# Designing a minibinder against bacterial riboflavin biosynthesis protein RibD

Target sequence: MSTSVLFMSMSLDGYIAGPNDEVGNPGGDGFDRLHEWYGDFSRPSGPVGQLWDDWNSPGAILAGRRTVEQVDHWGGDNHGVPIIVPSHRPPGPSVANYPLVTYVPDGIERAMAQAKAAAGDRIVLMLGAYTAQRALEAGVLDELQIHQIPVLLGGGRRLFEMLPSRVELEIVRVIDTPEATHIRYRVRR

Starting binder sequence: MSQFKELLRERVPDLSDEEIDKVDNKVYKSVKLFDLFDAVDKIVSPEQRKAVKKLASKMFFYLQNQ

Predicted starting complex, target first:
């Protein structure tokens, strides 16, 4: 059974983007700092490398409409990885050329079910923080892979805002490095 | 001109217009970070790879976080 996973780098004080996120400063102040744990731009060895394998080889992607439109669905040819887009609005005309891109108008639960069916034994990669919160609220986001960075940003964009109720998490795995604490959480239901 | 092309021109001024266009295209076409890095290695000179990968990954994560 496939697992839906959100991967997100985050400051200790809970921000995924810093203040002053604007044209010329994408992600805001300190956004580079949140992603420096990638090091020399190659797959690391050991447990961190295994973590990256799931992220780099998902069975399917569930991505919000805002995300996919900014990049035109990555051109529709993503090494055979299906892309599922929850959206009540019909796709734009370019999607007719992208056989692996599917728009699902029937809500995020239906979209995630289709993504999981397509993913087989690999994860469904959850892309887009807004859509990830909708998936969490709907009970279809299974795991959070958080890269907690040893920095206090002091402001910016939080990963989740204004949740309608408390959500309990189980710690599944911790990988501690000088650059980050990588924590896998399972969402309790 | 895209926000990312502007950043490349400002932060890595020795890139040609062709190199900028190719890297920009790859940022918007790559869902996988390491495919983006492999593409940068093919597009720009060895001396510029680290600087370009740093900017490309910043834009990559920004786009995926939306």
């Amino acid at each position: 059974m496939s697992t839906s996973v959100l991967f997100m780098s985050m400051s200790l004080d809970g921000y995924i983007a810093g203040p002053n996120d604007e044209v010329g400063n994408p992600g805001g102040d300190g956004f580079d700092r949140l992603h420096e744990w990638y090091g020399d731009f190659s797959r690391p060895s050991g447990p961190v490398g295994q973590l990256w394998d799931d992220w780099n080889s998902p069975g399917a992607i569930l991505a919000g409409r805002r995300t996919v439109e900014q990049v035109d669905h990555w051109g529709g040819d993503n090494h055979g990885v299906p892309i599922i887009v929850p959206s009540h609005r019909p796709p734009g005309p370019s999607v007719a050329n992208y056989p692996l891109v599917t728009y699902v108008p029937d809500g995020i639960e239906r979209a995630m079910a289709q993504a999981k069916a397509a993913a087989g034994d690999r994860i469904v990669l959850m892309l887009g923080a807004y859509t990830a919160q909708r998936a969490l609220e709907a009970g279809v986001l299974d795991e959070l892979q958080i890269h907690q960075i040893p920095v206090l940003l002091g402001g910016g964009r939080r990963l989740f805002e204004m949740l309608p109720s408390r959500v309990e998490l189980e710690i599944v795995r911790v990988i501690d490095t000088p650059e980050a604490t990588h924590i896998r959480y399972r969402v309790r239901r | 001109m895209s926000q990312f092309k502007e950043l490349l021109r400002e932060r890595v001024p020795d890139l040609s217009d062709e190199e900028i266009d190719k890297v920009d295209n790859k940022v918007y076409k790559s869902v996988k970070l390491f495919d983006l890095f492999d593409a940068v290695d093919k597009i720009v000179s060895p001396e510029q790879r680290k600087a370009v990968k740093k900017l490309a990954s910043k834009m990559f994560f920004y786009l995926q976080n939306q």

Every structure and effect described here is computed, and none comes from a binding experiment.

## What happens with Lys29 to Gln, Ser30 to Thr and Phe34 to Ile?

Prediction: This mutant ranks lower than the starting binder, which remains the template. In the binder's third helix, Phe34 lies against the target's Ser42, Arg43, Trp52 and Asn56, whereas Ile34 only grazes target Phe41 and Asn56. Giving up those contacts with little in return may be the cost, since binder positions 29 and 30 hardly reach the target before or after.

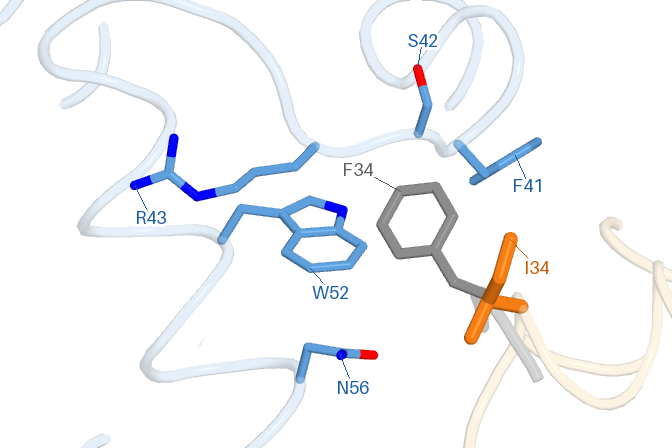
Phe34 to Ile near target Trp52 and Asn56, with the old side chain gray, the new one orange and target residues blue. Only one of the repeated predictions is pictured each time, with dashes for its possible hydrogen bonds; the text follows the consensus of the predictions, so the two can differ.

## How do Phe34 to Asn and Lys58 to Phe fare?

Prediction: The effect is negative. Binder Asn34 makes only glancing contact here. In the fourth helix, Phe58 cannot keep Lys58's salt bridge to target Asp32, and it also leaves target Pro26 and Phe31. Either swap could be responsible.

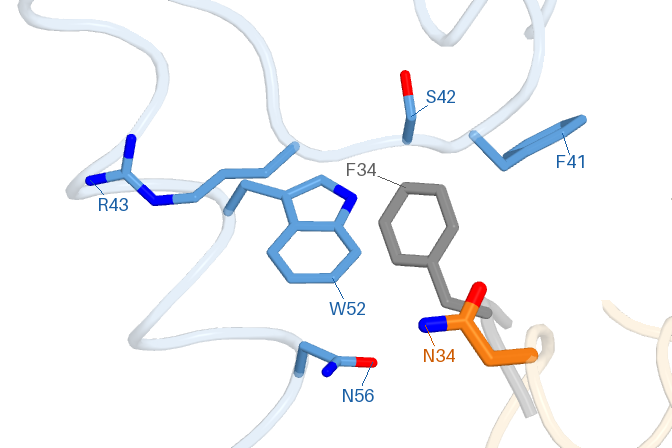
Phe34 to Asn, with target Phe41, Trp52 and Asn56.

## What follows from Lys29 to Pro and Phe61 to Leu?

Prediction: The pair is expected to be deleterious. Binder Phe61, in the fourth helix, sits among the target's aromatic Phe31, His35, Tyr38 and Trp55, and Leu61 trades Trp55 for Phe41. That modest shift is no clear explanation. Proline might also strain the binder's second helix.

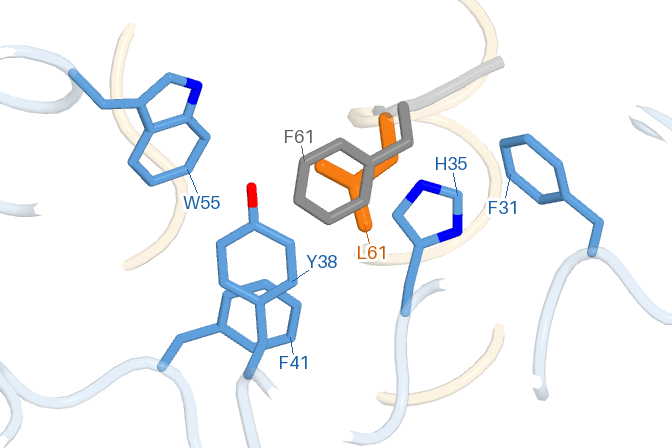
Phe61 to Leu, with target Phe31, His35, Tyr38, Phe41 and Trp55.

## What do Phe37 to Leu and Gln66 to Arg do?

Prediction: The effect is neutral, and the template stays. In the binder's third helix, Leu37 preserves the nonpolar contact with target Phe41. At the binder's tail, arginine gives up contact with target Gln70 and comes near the target's own Arg66, with no evident penalty for the like charges.

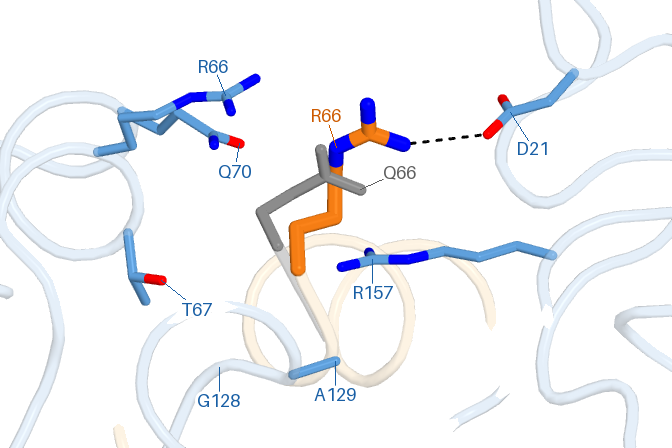
Gln66 to Arg, with target Arg66, Gln70 and Arg157.

## Where do Leu63 to Ala and Gln66 to His lead?

Prediction: The mutant ranks lower. Binder Leu63, in the fourth helix, covers target Gln70 and Val71. Alanine loses Val71, though its backbone hydrogen-bonds to target Thr67, and binder His66 bonds to target Arg157. These polar gains may not repay the lost nonpolar contact.

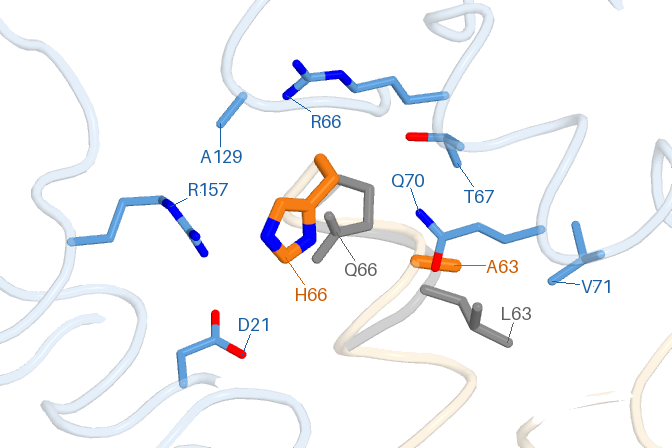
Gln66 to His and Leu63 to Ala, with target Thr67, Gln70, Val71 and Arg157.

## What about Lys32 to Leu, Leu33 to Pro and Phe61 to Ile?

Prediction: The combination is beneficial and becomes the template. Binder Leu33 touches only target Trp55, while Pro33 nestles against Phe41, Trp52, Trp55 and Asn56. Proline suits the start of a helix, and its ring suits aromatic neighbors, so it plausibly contributes, though no swap is isolated.

In the preceding loop, binder Leu32 meets target Pro58 and gives up lysine's hydrogen bond to the target's Asn56 backbone. Binder Ile61 keeps target Phe31, His35 and Tyr38 but loses Trp55.

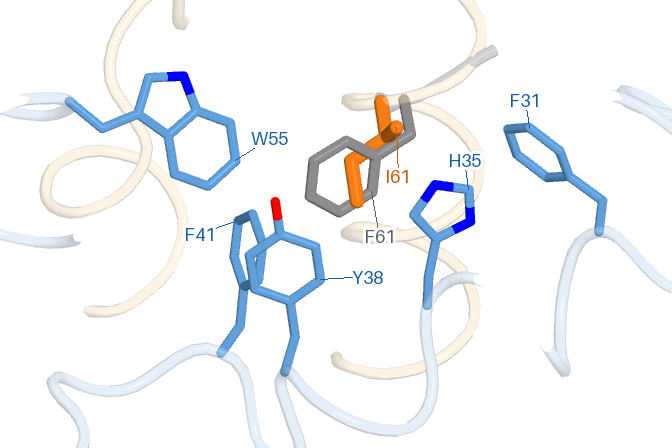
Phe61 to Ile, with target Phe31, His35, Tyr38 and Trp55.

## What is the effect of Gln3 to Glu and Phe60 to Met?

Prediction: The ranking is about the same, so neither swap is kept. In the binder's first helix, Glu3 trades contact with target Pro26 for a hydrogen bond to the Gly24 backbone. In the fourth, Met60 loses target Phe41 but still meets Trp55, which may be enough.

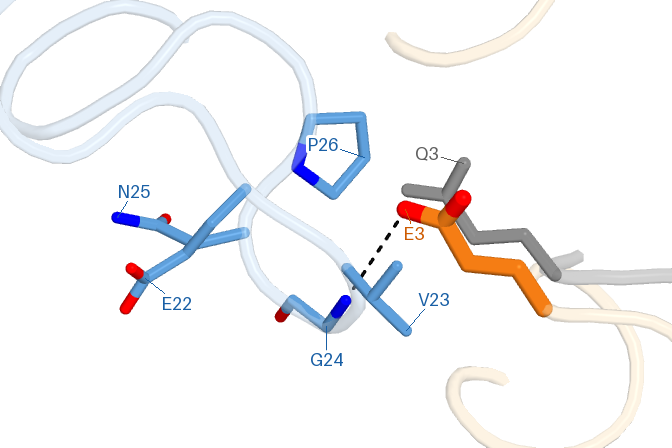
Gln3 to Glu, with target Val23, Gly24 and Pro26.

## How do Tyr28 to Trp and Asp35 to Ser compare with the template?

Prediction: They are neutral and are not carried forward. Trp28, in the binder's second helix, rests on target Val71 as tyrosine does. Ser35, in the third, stays against target His79, suggesting that this contact does not need aspartate's charge.

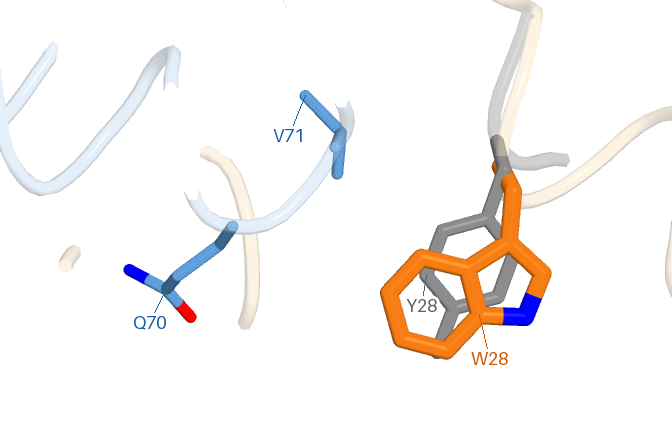
Tyr28 to Trp, with target Gln70 and Val71.

## What comes of Asp35 to Thr and Leu36 to Met?

Prediction: There is essentially no change, and the template stands. Binder Thr35 also keeps target His79. Its neighbor Met36 loses leucine's contact with target Phe41, which therefore seems dispensable when the side chain stays nonpolar.

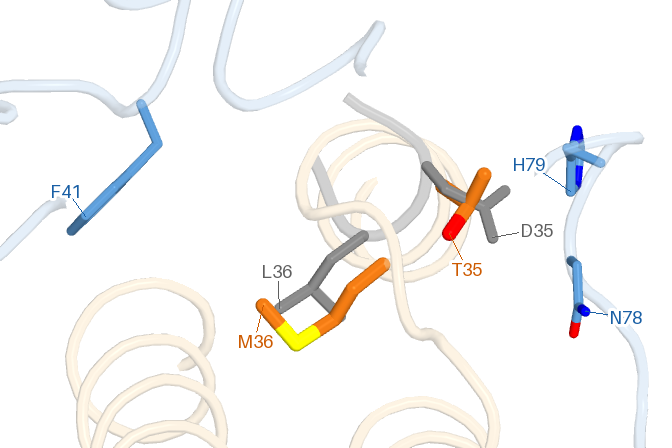
Asp35 to Thr and Leu36 to Met, with target Phe41 and His79.

## What happens with Tyr28 to Lys, Lys53 to Asn and Gln66 to Leu?

Prediction: The effect is strongly negative, and the contacts do little to explain it. Binder Lys28 still touches target Val71, Asn53 loses only a faint approach to target Asp40, and Leu66 adds target Arg66 and Thr67. Perhaps charged lysine covers the nonpolar valine less well than an aromatic ring does.

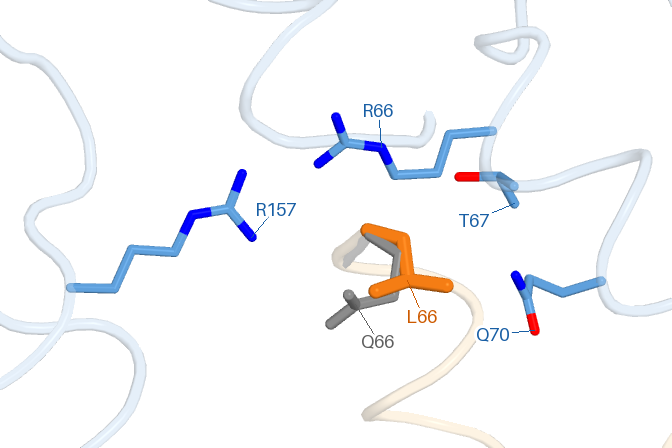
Gln66 to Leu, with target Arg66, Thr67 and Gln70.

## How do Pro33 to Gly and Leu63 to Val fare?

Prediction: This mutant ranks far lower. Binder Gly33 keeps none of proline's contact with target Phe41, Trp52 and Trp55, offering only a backbone hydrogen bond to Asn56. Binder Val63 holds target Val71 but no longer reaches Gln70. Lost surface contact and glycine's flexibility are likely causes.

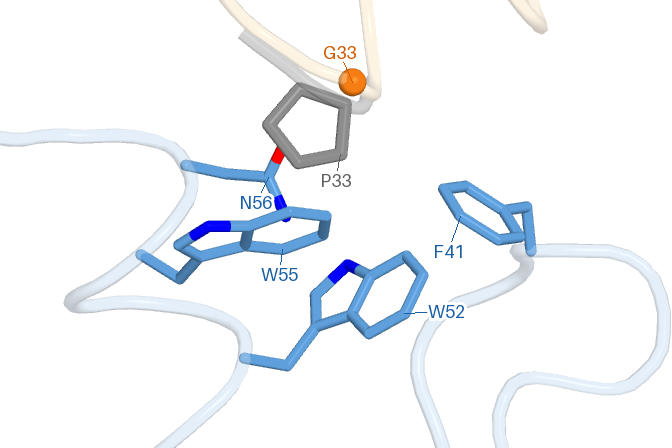
Pro33 to Gly, with target Phe41, Trp52, Trp55 and Asn56.

## What do Lys53 to Arg, Phe60 to Asn and Ile61 to Phe do?

Prediction: Together these fourth-helix swaps are deleterious. Binder Asn60 abandons target Phe41 and Trp55, and Arg53 finds no lasting partner. The restored binder Phe61 reaches both of those rings, but Pro33 slips from target Trp52 and Asn56. A small polar residue at 60 may be a poor match for this aromatic surface.

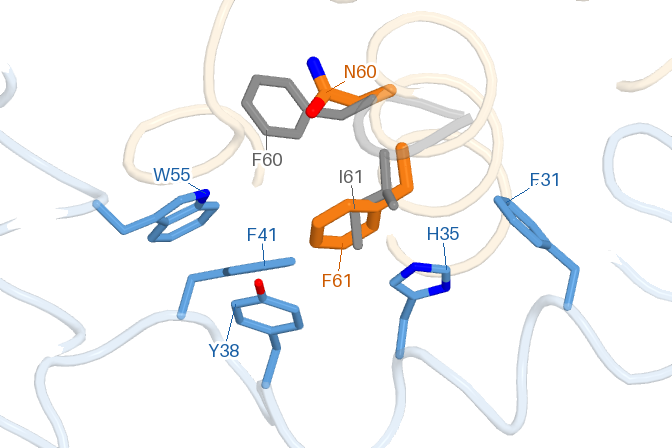
Ile61 to Phe and Phe60 to Asn, with target Phe31, Tyr38, Phe41 and Trp55.

## Where do Ser30 to Leu, Ile61 to Trp and Asn65 to Val lead?

Prediction: The mutant is strongly deleterious, despite new contacts. Binder Trp61 adds target Phe41 and Trp55, Val65 adds target Ile16 and Phe31, and Leu30 stays peripheral. Meanwhile, binder Pro33 leaves target Trp52 and Asn56, and Phe34 loses its backbone bond to Asn56. The added bulk may unseat the third helix.

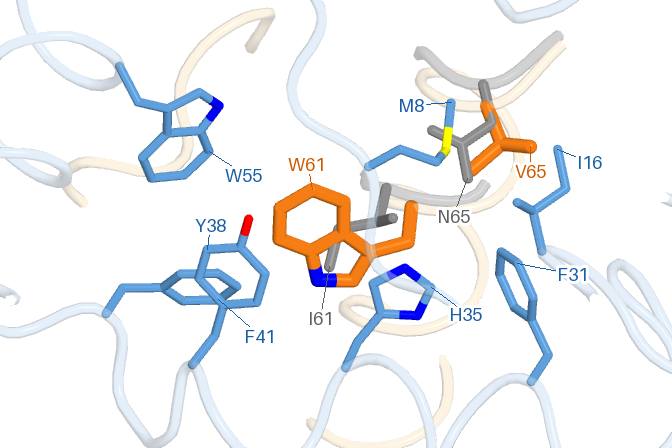
Asn65 to Val and Ile61 to Trp, with target Met8, Ile16, Phe31, Phe41 and Trp55.

## What follows from Glu6 to Gln, Lys29 to Arg and Leu63 to Asp?

Prediction: The effect is negative. Binder Asp63 loses target Gln70 and puts a charge against nonpolar Val71, probably an unfavorable exchange. Binder Arg29 also loses a backbone hydrogen bond to target Asn78, while position 6 stays clear of the target.

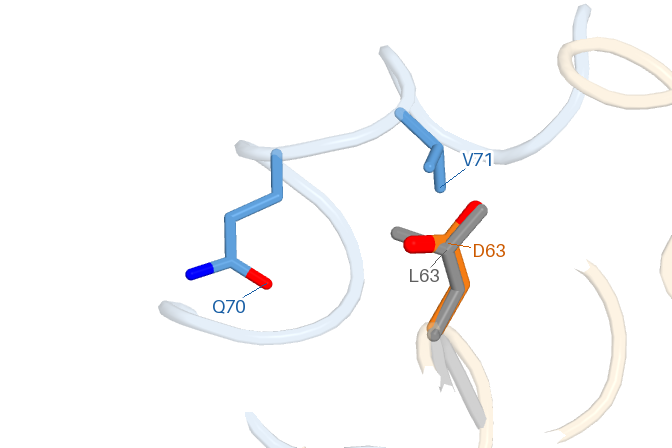
Leu63 to Asp, with target Gln70 and Val71.

## What about Leu36 to Glu and Ser57 to Asp?

Prediction: The pair ranks far below the template. Binder Leu36 and Ser57, in the third and fourth helices, both touch target Phe41. Glu36 withdraws, while Asp57 remains against the ring. Because the Met36 mutant loses the same contact harmlessly, the likelier problem is negative charge beside this nonpolar residue.

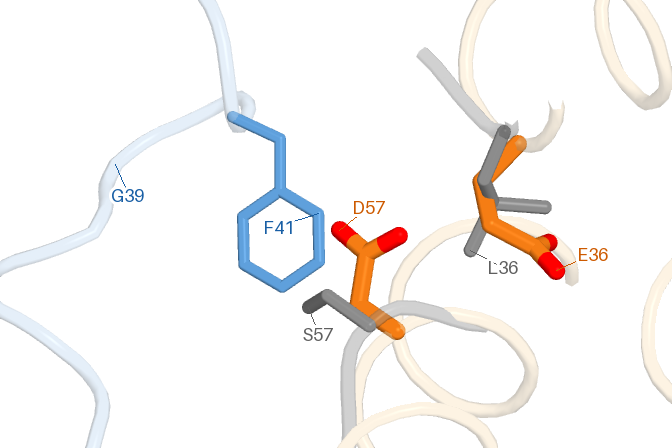
Ser57 to Asp and Leu36 to Glu, with target Gly39 and Phe41.

## What is the effect of Leu7 to Met and Phe34 to Asn?

Prediction: It is positive, and this mutant becomes the template. Met7, in the binder's first helix, keeps leucine's contacts with target Gly24 and Pro26. Binder Asn34 leaves target His79 but keeps the backbone bond to Asn56, and its amide adds hydrogen bonds to target Trp52 and Asn56.

Those bonds probably help. The earlier Asn34 mutant, which carries Phe58 and lacks Pro33, does not form them, so the swap's value seems to depend on its context.

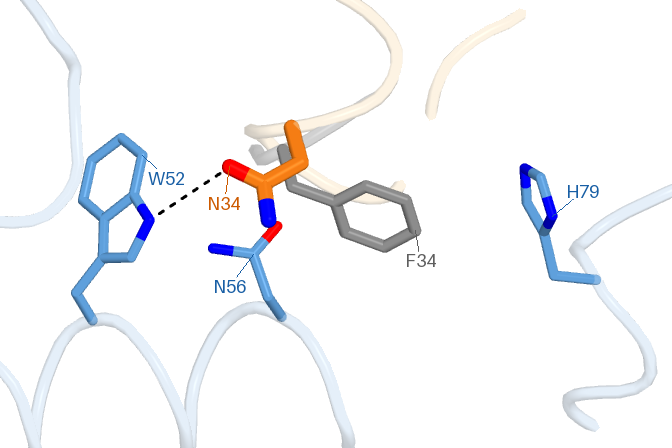
Phe34 to Asn, with target Trp52, Asn56 and His79.

## What comes of Met7 to Glu and Ile61 to Arg?

Prediction: The result is neutral, and neither swap is adopted. Binder Glu7 loses target Gly24 and Pro26. Binder Arg61 keeps the aromatic neighbors of Ile61, adds target Tyr38 and hydrogen-bonds to the backbone of target Phe7. A loss and a gain may be cancelling.

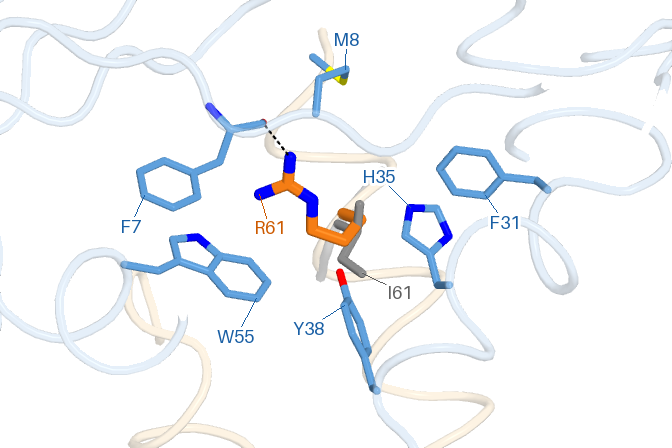
Ile61 to Arg, with target Phe7, Phe31, His35, Tyr38 and Trp55.

## How do Gln3 to Val and Gln64 to Phe fare?

Prediction: The mutant ranks lower. Binder Val3 cannot make glutamine's hydrogen bond to the backbone of target Gly24. Near the end of the fourth helix, Phe64 keeps target Leu127 and the backbone bond to Gly128, and adds Trp55. Either the lost bond or the ring's bulk could be the cost.

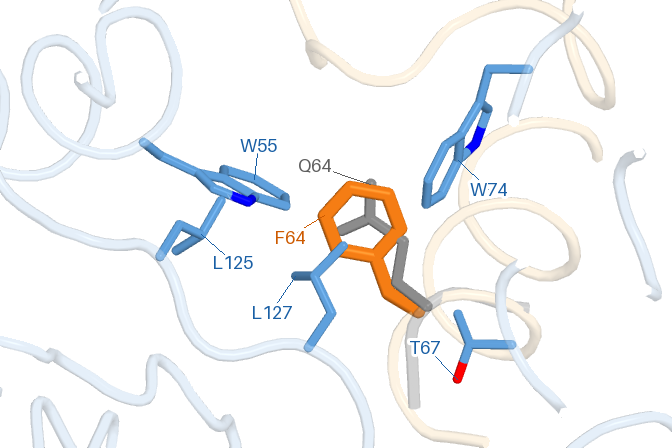
Gln64 to Phe, with target Trp55 and Leu127.

## What does this target want from a binder?

The best design carries Leu7 to Met, Lys32 to Leu, Leu33 to Pro, Phe34 to Asn and Phe61 to Ile. It ranks far higher than the start, and its interface is predicted with confidence.

Final binder sequence: MSQFKEMLRERVPDLSDEEIDKVDNKVYKSVLPNDLFDAVDKIVSPEQRKAVKKLASKMFIYLQNQ

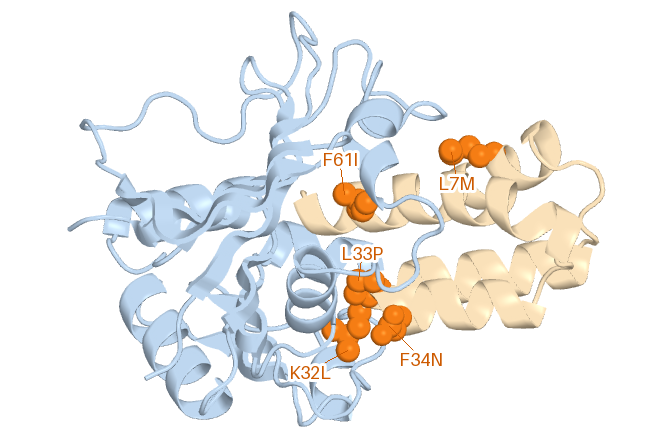
The final complex, with the target pale blue, the binder pale orange and the side chains that differ from the start as orange spheres.

Since every mutant combines swaps, preferences at single positions are inferences. At the start of the binder's third helix, the predictions favor a rigid proline at 33 against target Trp52 and Trp55, followed by an asparagine that hydrogen-bonds to target Trp52 and Asn56.

In the fourth helix, they favor binder Lys58 paired with target Asp32, a nonpolar residue at 60 against target Trp55, and isoleucine at 61 among the target's aromatic rings, with arginine a possible alternative. Leucine at 63 spans target Gln70 and Val71, and the backbones of binder Gln64 and Asn65 bond to target Gly128 and Ala129. Elsewhere, they favor an aromatic residue at binder position 28 over target Val71, and a polar one at 3 beside target Gly24.

The predictions disfavor negative charge near target Phe41, glycine at binder position 33, shorter side chains at 63, and added bulk at 61, where extra contacts do not bring a higher ranking.